# Antibody mutations against a DUF2789 domain-containing protein

The target is a DUF2789 domain-containing protein from Pseudomonadaceae.

Target sequence: MEMPIHKLSTLFDQLGLKSDPASIDAFIGSHMLPDGIKVSEAPFWSPSQAALLKEELLDDADWAPIVDELNERLHPRH

Starting antibody Fv, numbered sequentially along each chain: VH: QVQLVQSGAEVKKPGASVKVSCETSGYTFTYHLISWVRQAPGHGLEWMGWINPLVGTTNYAQKLQGRVTMTTDTSTSTAYMELRSLRSDDTAVYYCARNRLFSYILAYWGQGTLVTVSS VL: DIQMTQSPSSVSASVGDRVTITCRASQGIGNELAWFQHKPGKAPKLLIYAASKLHSGVPSRFSGSGSGTDFTLTISSLQPEDFATYYCQQGWDLPVTFGQGTRLEIK

Predicted starting complex, target first:
Amino acid sequence: MEMPIHKLSTLFDQLGLKSDPASIDAFIGSHMLPDGIKVSEAPFWSPSQAALLKEELLDDADWAPIVDELNERLHPRH
Amino acid sequence: QVQLVQSGAEVKKPGASVKVSCETSGYTFTYHLISWVRQAPGHGLEWMGWINPLVGTTNYAQKLQGRVTMTTDTSTSTAYMELRSLRSDDTAVYYCARNRLFSYILAYWGQGTLVTVSS
Amino acid sequence: DIQMTQSPSSVSASVGDRVTITCRASQGIGNELAWFQHKPGKAPKLLIYAASKLHSGVPSRFSGSGSGTDFTLTISSLQPEDFATYYCQQGWDLPVTFGQGTRLEIK
């Protein structure tokens, strides 16, 4: 897990979000998701971001670990 | 098929500016970063920065901060790179390149644009 | 910045030879390494991404290996059209950086 935030920078850049470590942490802290809602279906994406995630996430498994890491970070720990 | 087609060669004097265009086709323009890379004669490849057409965000190489501006026109699927205050060591072939999805790896490249800066 | 160092700087080889080019990163980059072929007057062409994955349309004689800091591009049976300069690129962190290139000459 020593690299998860670093790997997220490319995902954030592609989504048009600030991708420095502090900005990623701030995004995660302000966008927590309820159990059962996957990051790919989150309500806080813009229409363009949601379209990108739905179309490109479903078509390319190479970055699935990056998305899985973000999804994990956005859910409260129990 | 993904294509990136760049504008033609330019000859400039020191202190001038140059703006290179990169017209893209064969993919959804707003879904991929566009990077710019240059290669001076006898030198390796140097990354200049990227632009995200989705929202217009940019990241410039530190040594070029203040001299470079990258923009896009989504209606024509075209990216632009402007380099100001040109010096002789800015003579290079300038490339646009499309990043792989969620990656800084440069998958598809334009044909290159020679910019010559001479007195 | 992550420095990428290629070796050798140039290599001469004959058609049919096996050619190996190496690339070393100044810090760990996982598998975020790509290889490109670049011919004079043409766009660089992606050969390998994610250290070992062959890009679409690239002949299977090209292969990549490695992870972390040490990476290798191999051409298993050199063809006349393989005369070019080869570059590695890391995609781990900004700024994007490239190796200095390896010029492959066909005897």

Every structure and binding effect described here comes from computation, not experiment.

## Light-chain K53R

In CDR-L2, K53 forms a salt bridge with target D62. Arginine ranks about the same. It keeps the charge and the bridge, and the parent sequence, the best design so far, stays unchanged.

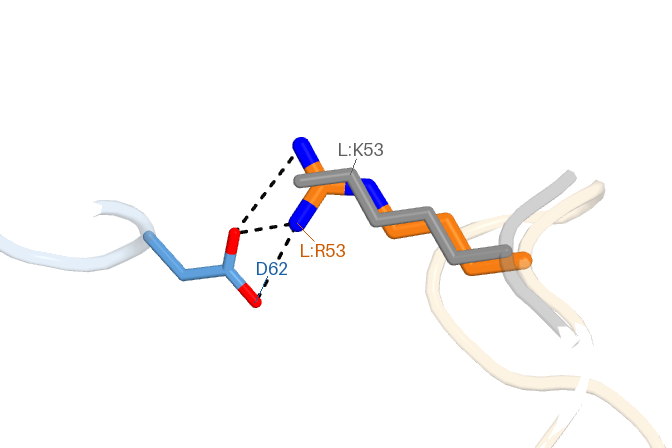
Light-chain K53R beside target D62, with the old side chain gray, the new one orange and target residues blue. In every panel, a dashed line is a polar contact in that particular model; the description keeps to bonds found in a majority of the models.

## Heavy-chain Y104F

Y104, in CDR-H3, hydrogen-bonds to target S9 and D13 and rests against T10 and D13. Phenylalanine is predicted to weaken binding greatly. The candidate has no reliable modelled pose, but the missing hydroxyl is a plausible cause.

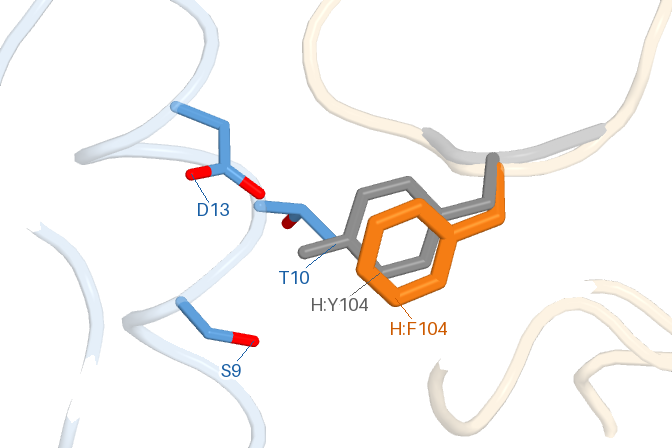
Heavy-chain Y104F, overlaid on the parent pose, with target S9, T10 and D13.

## Heavy-chain H32L

H32 of CDR-H1 only grazes target Q14. Leucine is predicted to be tolerated, without benefit. It is equally peripheral, while packing against Q14 passes from heavy-chain L101 to L33.

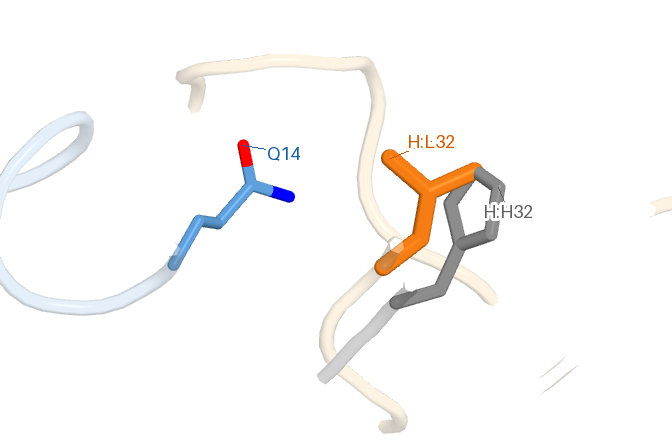
Heavy-chain H32L near target Q14.

## Heavy-chain F102S

In CDR-H3, F102 packs against target L11, Q14, L52 and W63, and its backbone hydrogen-bonds to T10. Serine ranks level with the parent sequence. It touches only D62, and light-chain K53 loses its salt bridge. The contacts do not explain why these losses cost so little.

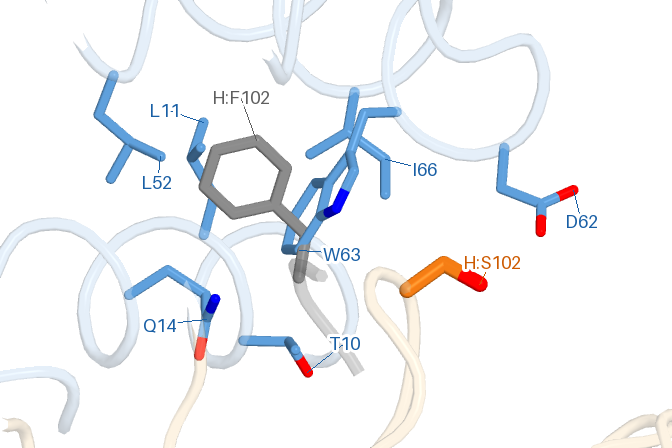
Heavy-chain F102S among target T10, L11, Q14, L52, D62, W63 and I66.

## Heavy-chain Y31S

Y31 of CDR-H1 lies against target L52, E55 and E56, hydrogen-bonding to E55 and, through its backbone, to Q14. Serine leaves predicted binding essentially unchanged. Of these contacts only the backbone bond survives, suggesting that the tyrosine side chain adds little overall.

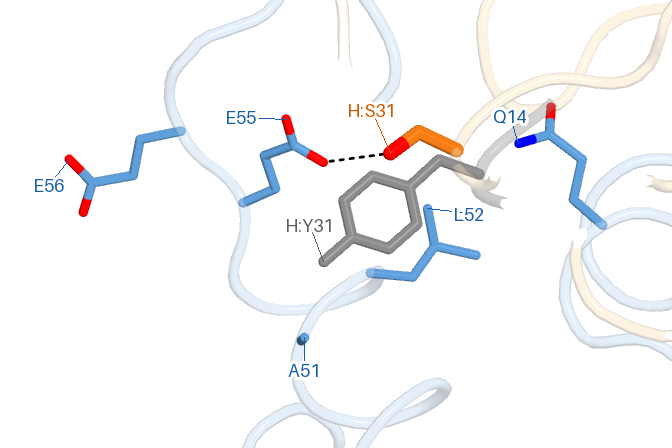
Heavy-chain Y31S with target Q14, A51, L52, E55 and E56.

## Heavy-chain L33V

L33, also in CDR-H1, packs against target D13. With valine, the candidate is far less likely to bind, by the model. No dependable pose emerges, though the shorter, beta-branched side chain may fit this space poorly.

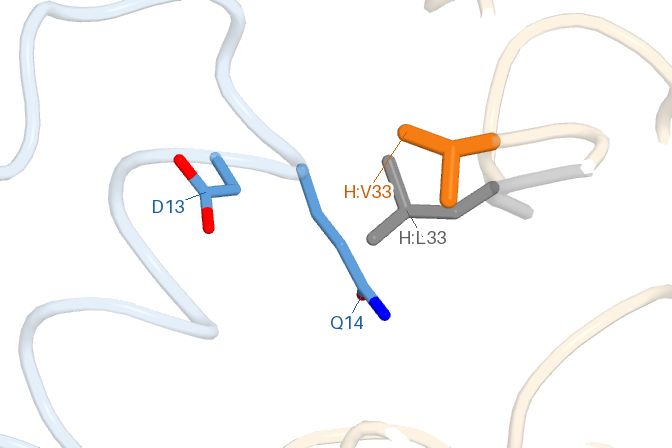
Heavy-chain L33V near target D13 and Q14.

## Heavy-chain Y31H

Histidine now replaces Y31, whose ring lies against target L52, E55 and E56. The mutation is predicted to strengthen binding and enters the parent sequence. H31 retains that packing and the backbone bond to Q14, but hydrogen-bonds to E56 instead of E55. A compact polar ring may suit this acidic patch better than tyrosine, while supplying contacts that serine cannot.

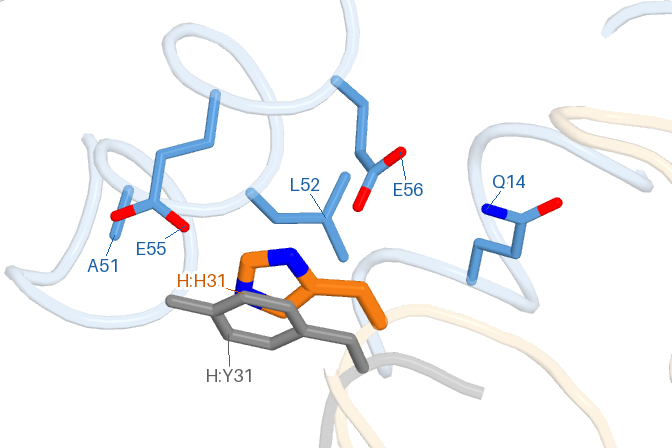
Heavy-chain Y31H with target Q14, A51, L52, E55 and E56.

## Heavy-chain H32N

In the new parent sequence, H32 just brushes target E56. Asparagine brings neither a predicted gain nor a loss and is not kept. It scarcely reaches Q14 and, like leucine, seems too short to engage the target.

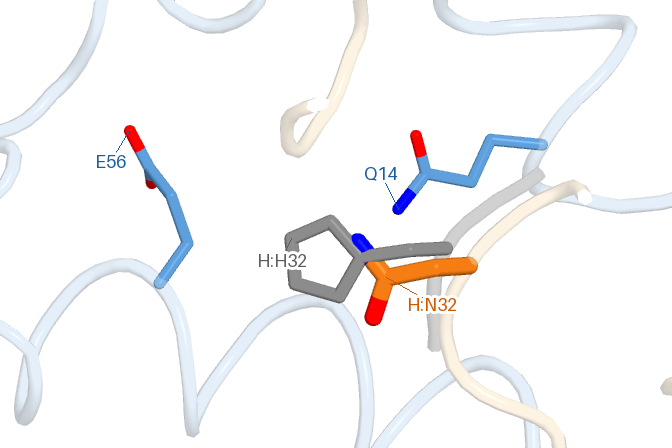
Heavy-chain H32N near target Q14 and E56.

## Heavy-chain R100K

R100 of CDR-H3 forms a salt bridge with target D62 in the starting model, but here merely skims Q14. Lysine ranks about the same and is set aside. It makes no lasting target contact, so there seems to be little at stake in this pose.

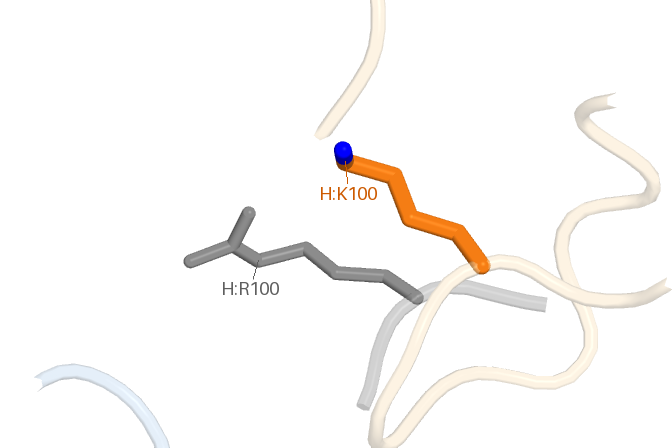
Heavy-chain R100K, with no target residue close enough to draw.

## Heavy-chain L54M

In CDR-H2, L54 sits against target L15 and S48. Methionine is predicted to be advantageous and joins H31 in the parent sequence. It preserves both contacts and adds Q49 and L52, probably because its longer, flexible side chain can follow this partly nonpolar surface.

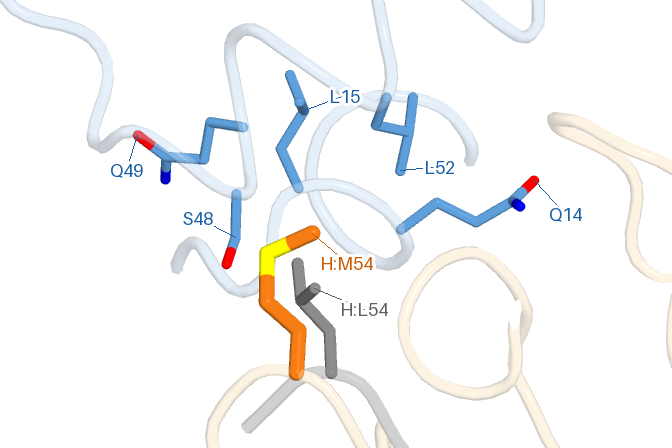
Heavy-chain L54M with target Q14, L15, S48, Q49 and L52.

## Light-chain K53I

K53 both packs against target D62 and pairs with its charge. Isoleucine is predicted to be tolerated, but offers no reason to replace lysine. It has no persistent target contact, which suggests that this salt bridge is dispensable.

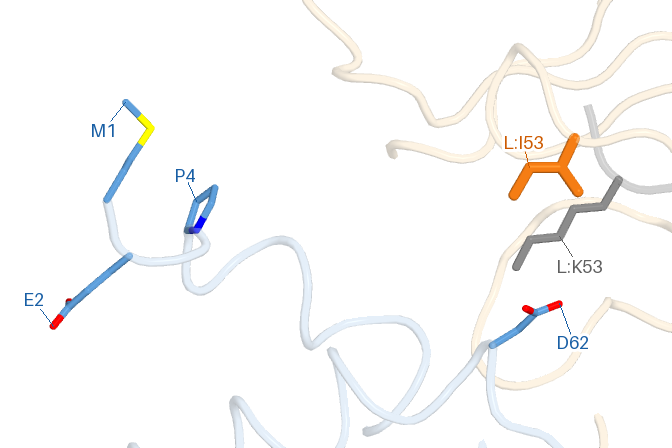
Light-chain K53I with target M1, E2, P4 and D62.

## Heavy-chain S103I

The backbone of S103, in CDR-H3, hydrogen-bonds to target Q14. Isoleucine gives a predicted loss. The bond disappears and the new residue hardly meets T10; its branched bulk may disturb the local backbone.

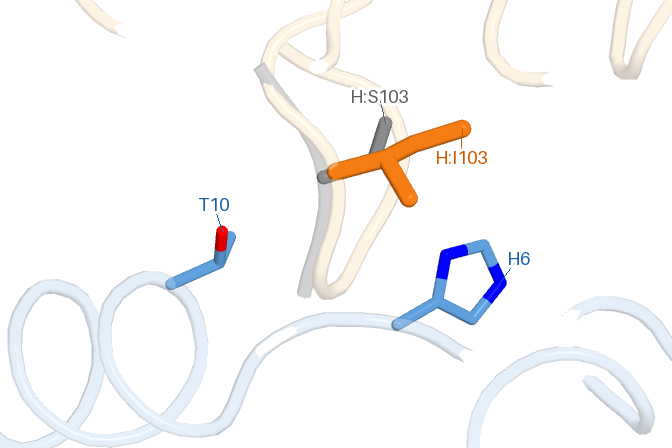
Heavy-chain S103I near target H6 and T10.

## Heavy-chain N52V

N52 of CDR-H2 hydrogen-bonds to the backbone of target D13 and Q14. Valine ranks far worse. It makes only glancing contact with D13, Q14 and G16, and heavy-chain R100 loses a salt bridge with D62. A nonpolar side chain cannot replace the amide's hydrogen bonds, which likely explains much of the penalty.

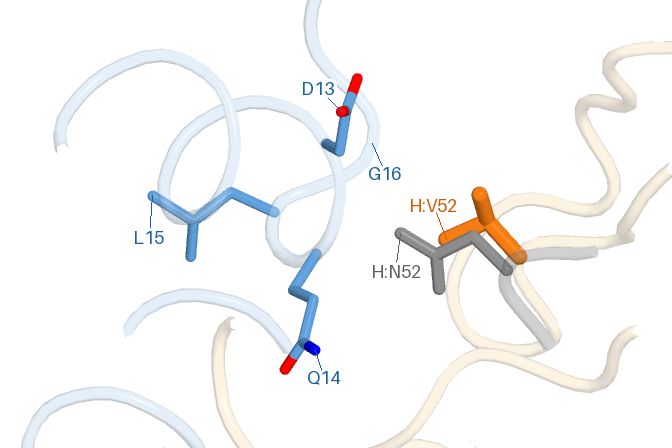
Heavy-chain N52V beside target D13, Q14, L15 and G16.

## Heavy-chain H32Y

H32 now has only marginal contact with target Q14 and E56. Tyrosine produces a large predicted gain and is carried forward. Y32 packs against both residues and hydrogen-bonds to E56, while heavy-chain F102 trades contact with target W63 for L53. A long aromatic side chain with a terminal hydroxyl appears to span a gap that histidine, leucine and asparagine leave open.

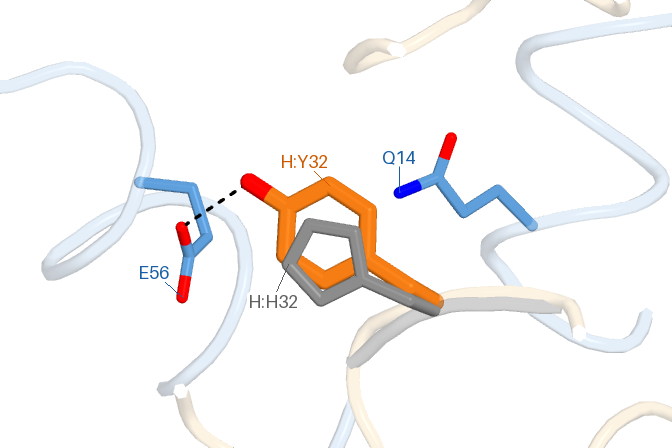
Heavy-chain H32Y with target Q14 and E56.

## Heavy-chain L101E

L101 of CDR-H3 rests against target E56 and W63. Glutamate is predicted to be severely damaging. Its negative charge lands close to E56, heavy-chain H31 loses its hold on that residue, and Y32 no longer packs against Q14. Charge repulsion probably drives this rearrangement, and new hydrogen bonds to target E55 do not compensate.

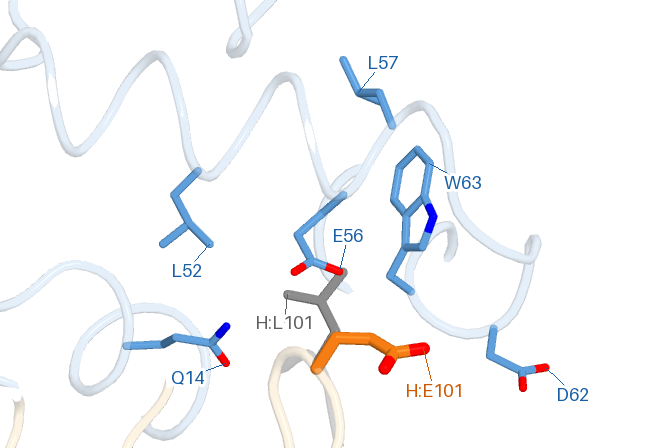
Heavy-chain L101E among target Q14, L52, E56, L57, D62 and W63.

## Heavy-chain F102P

F102 now packs against target L11, Q14, L52, L53, I66 and V67, with backbone hydrogen bonds to T10 and Q14. Proline ranks far below the parent sequence. It keeps the T10 bond but packs against D62, W63 and I66, and hydrogen bonds to Q14 vanish from heavy-chain positions 31, 99 and 102. Since serine is tolerated in the starting design, proline's rigid backbone and missing amide hydrogen may matter more than loss of the aromatic ring.

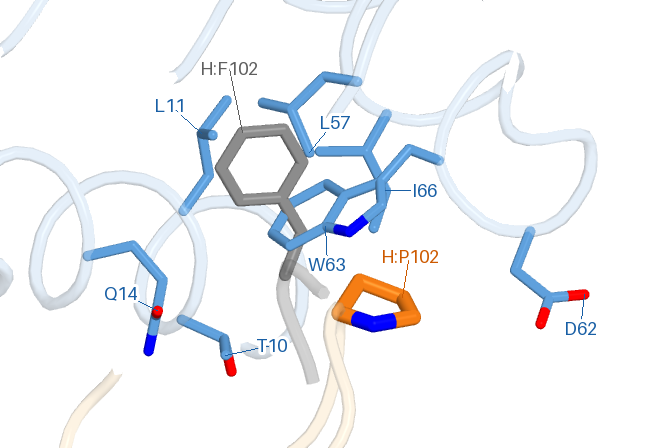
Heavy-chain F102P among target T10, L11, Q14, L57, D62, W63 and I66.

## Heavy-chain Y104F

In the current parent sequence, Y104 still hydrogen-bonds to target S9 and D13 and touches T10. Phenylalanine is again predicted to weaken binding, though less severely. The ring stays against T10, but both hydrogen bonds are gone, and heavy-chain Y32 loses its packing against Q14. This supports a role for the hydroxyl.

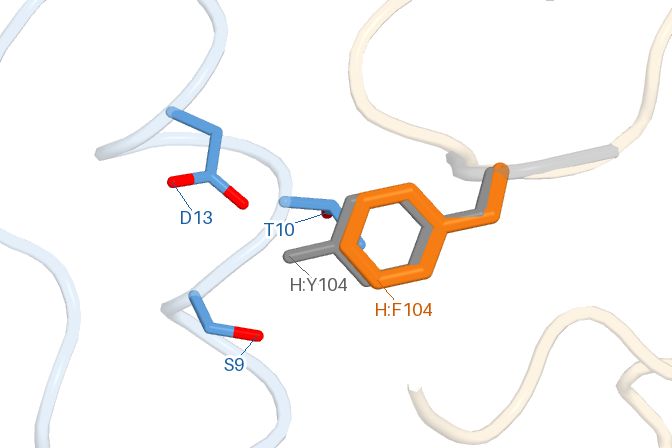
Heavy-chain Y104F with target S9, T10 and D13.

## The resulting design

The best design combines heavy-chain Y31H, H32Y and L54M with the original light chain. It ranks far better than the start, and its interface is modelled with confidence.

Final sequence: VH: QVQLVQSGAEVKKPGASVKVSCETSGYTFTHYLISWVRQAPGHGLEWMGWINPMVGTTNYAQKLQGRVTMTTDTSTSTAYMELRSLRSDDTAVYYCARNRLFSYILAYWGQGTLVTVSS VL: DIQMTQSPSSVSASVGDRVTITCRASQGIGNELAWFQHKPGKAPKLLIYAASKLHSGVPSRFSGSGSGTDFTLTISSLQPEDFATYYCQQGWDLPVTFGQGTRLEIK

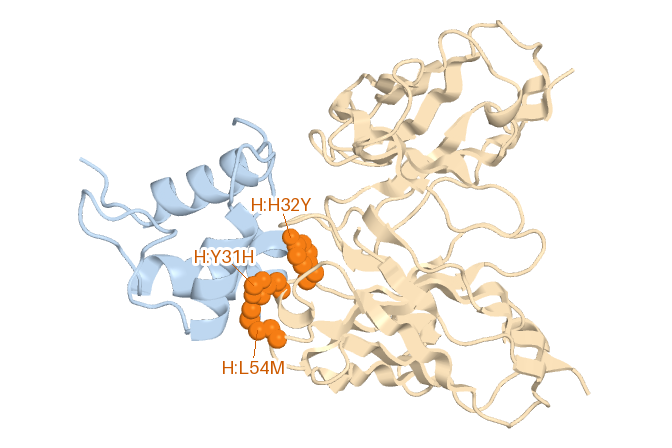
The whole complex, with the target pale blue, the antibody pale orange and mutated side chains as orange spheres.

## What the target wants from a binder

The predictions favor precise polar contacts around target S9, D13 and Q14, supplied by heavy-chain N52, Y104 and the CDR-H3 backbone, with L33 packed against D13. Near target E56, they favor hydrogen-bonding rings, histidine at heavy-chain 31 and tyrosine at 32, beside an uncharged L101. The surface from target L15 to L52 suits a long, flexible nonpolar residue, methionine at heavy-chain 54.

Heavy-chain F102 occupies a hydrophobic patch, although serine is tolerated there in the starting design, and the light-chain salt bridge to target D62 appears optional. The heavy-chain changes to avoid are a negative charge at 101, proline at 102, beta-branched replacements at 33 and 103, and loss of the hydrogen-bonding groups at 52 and 104.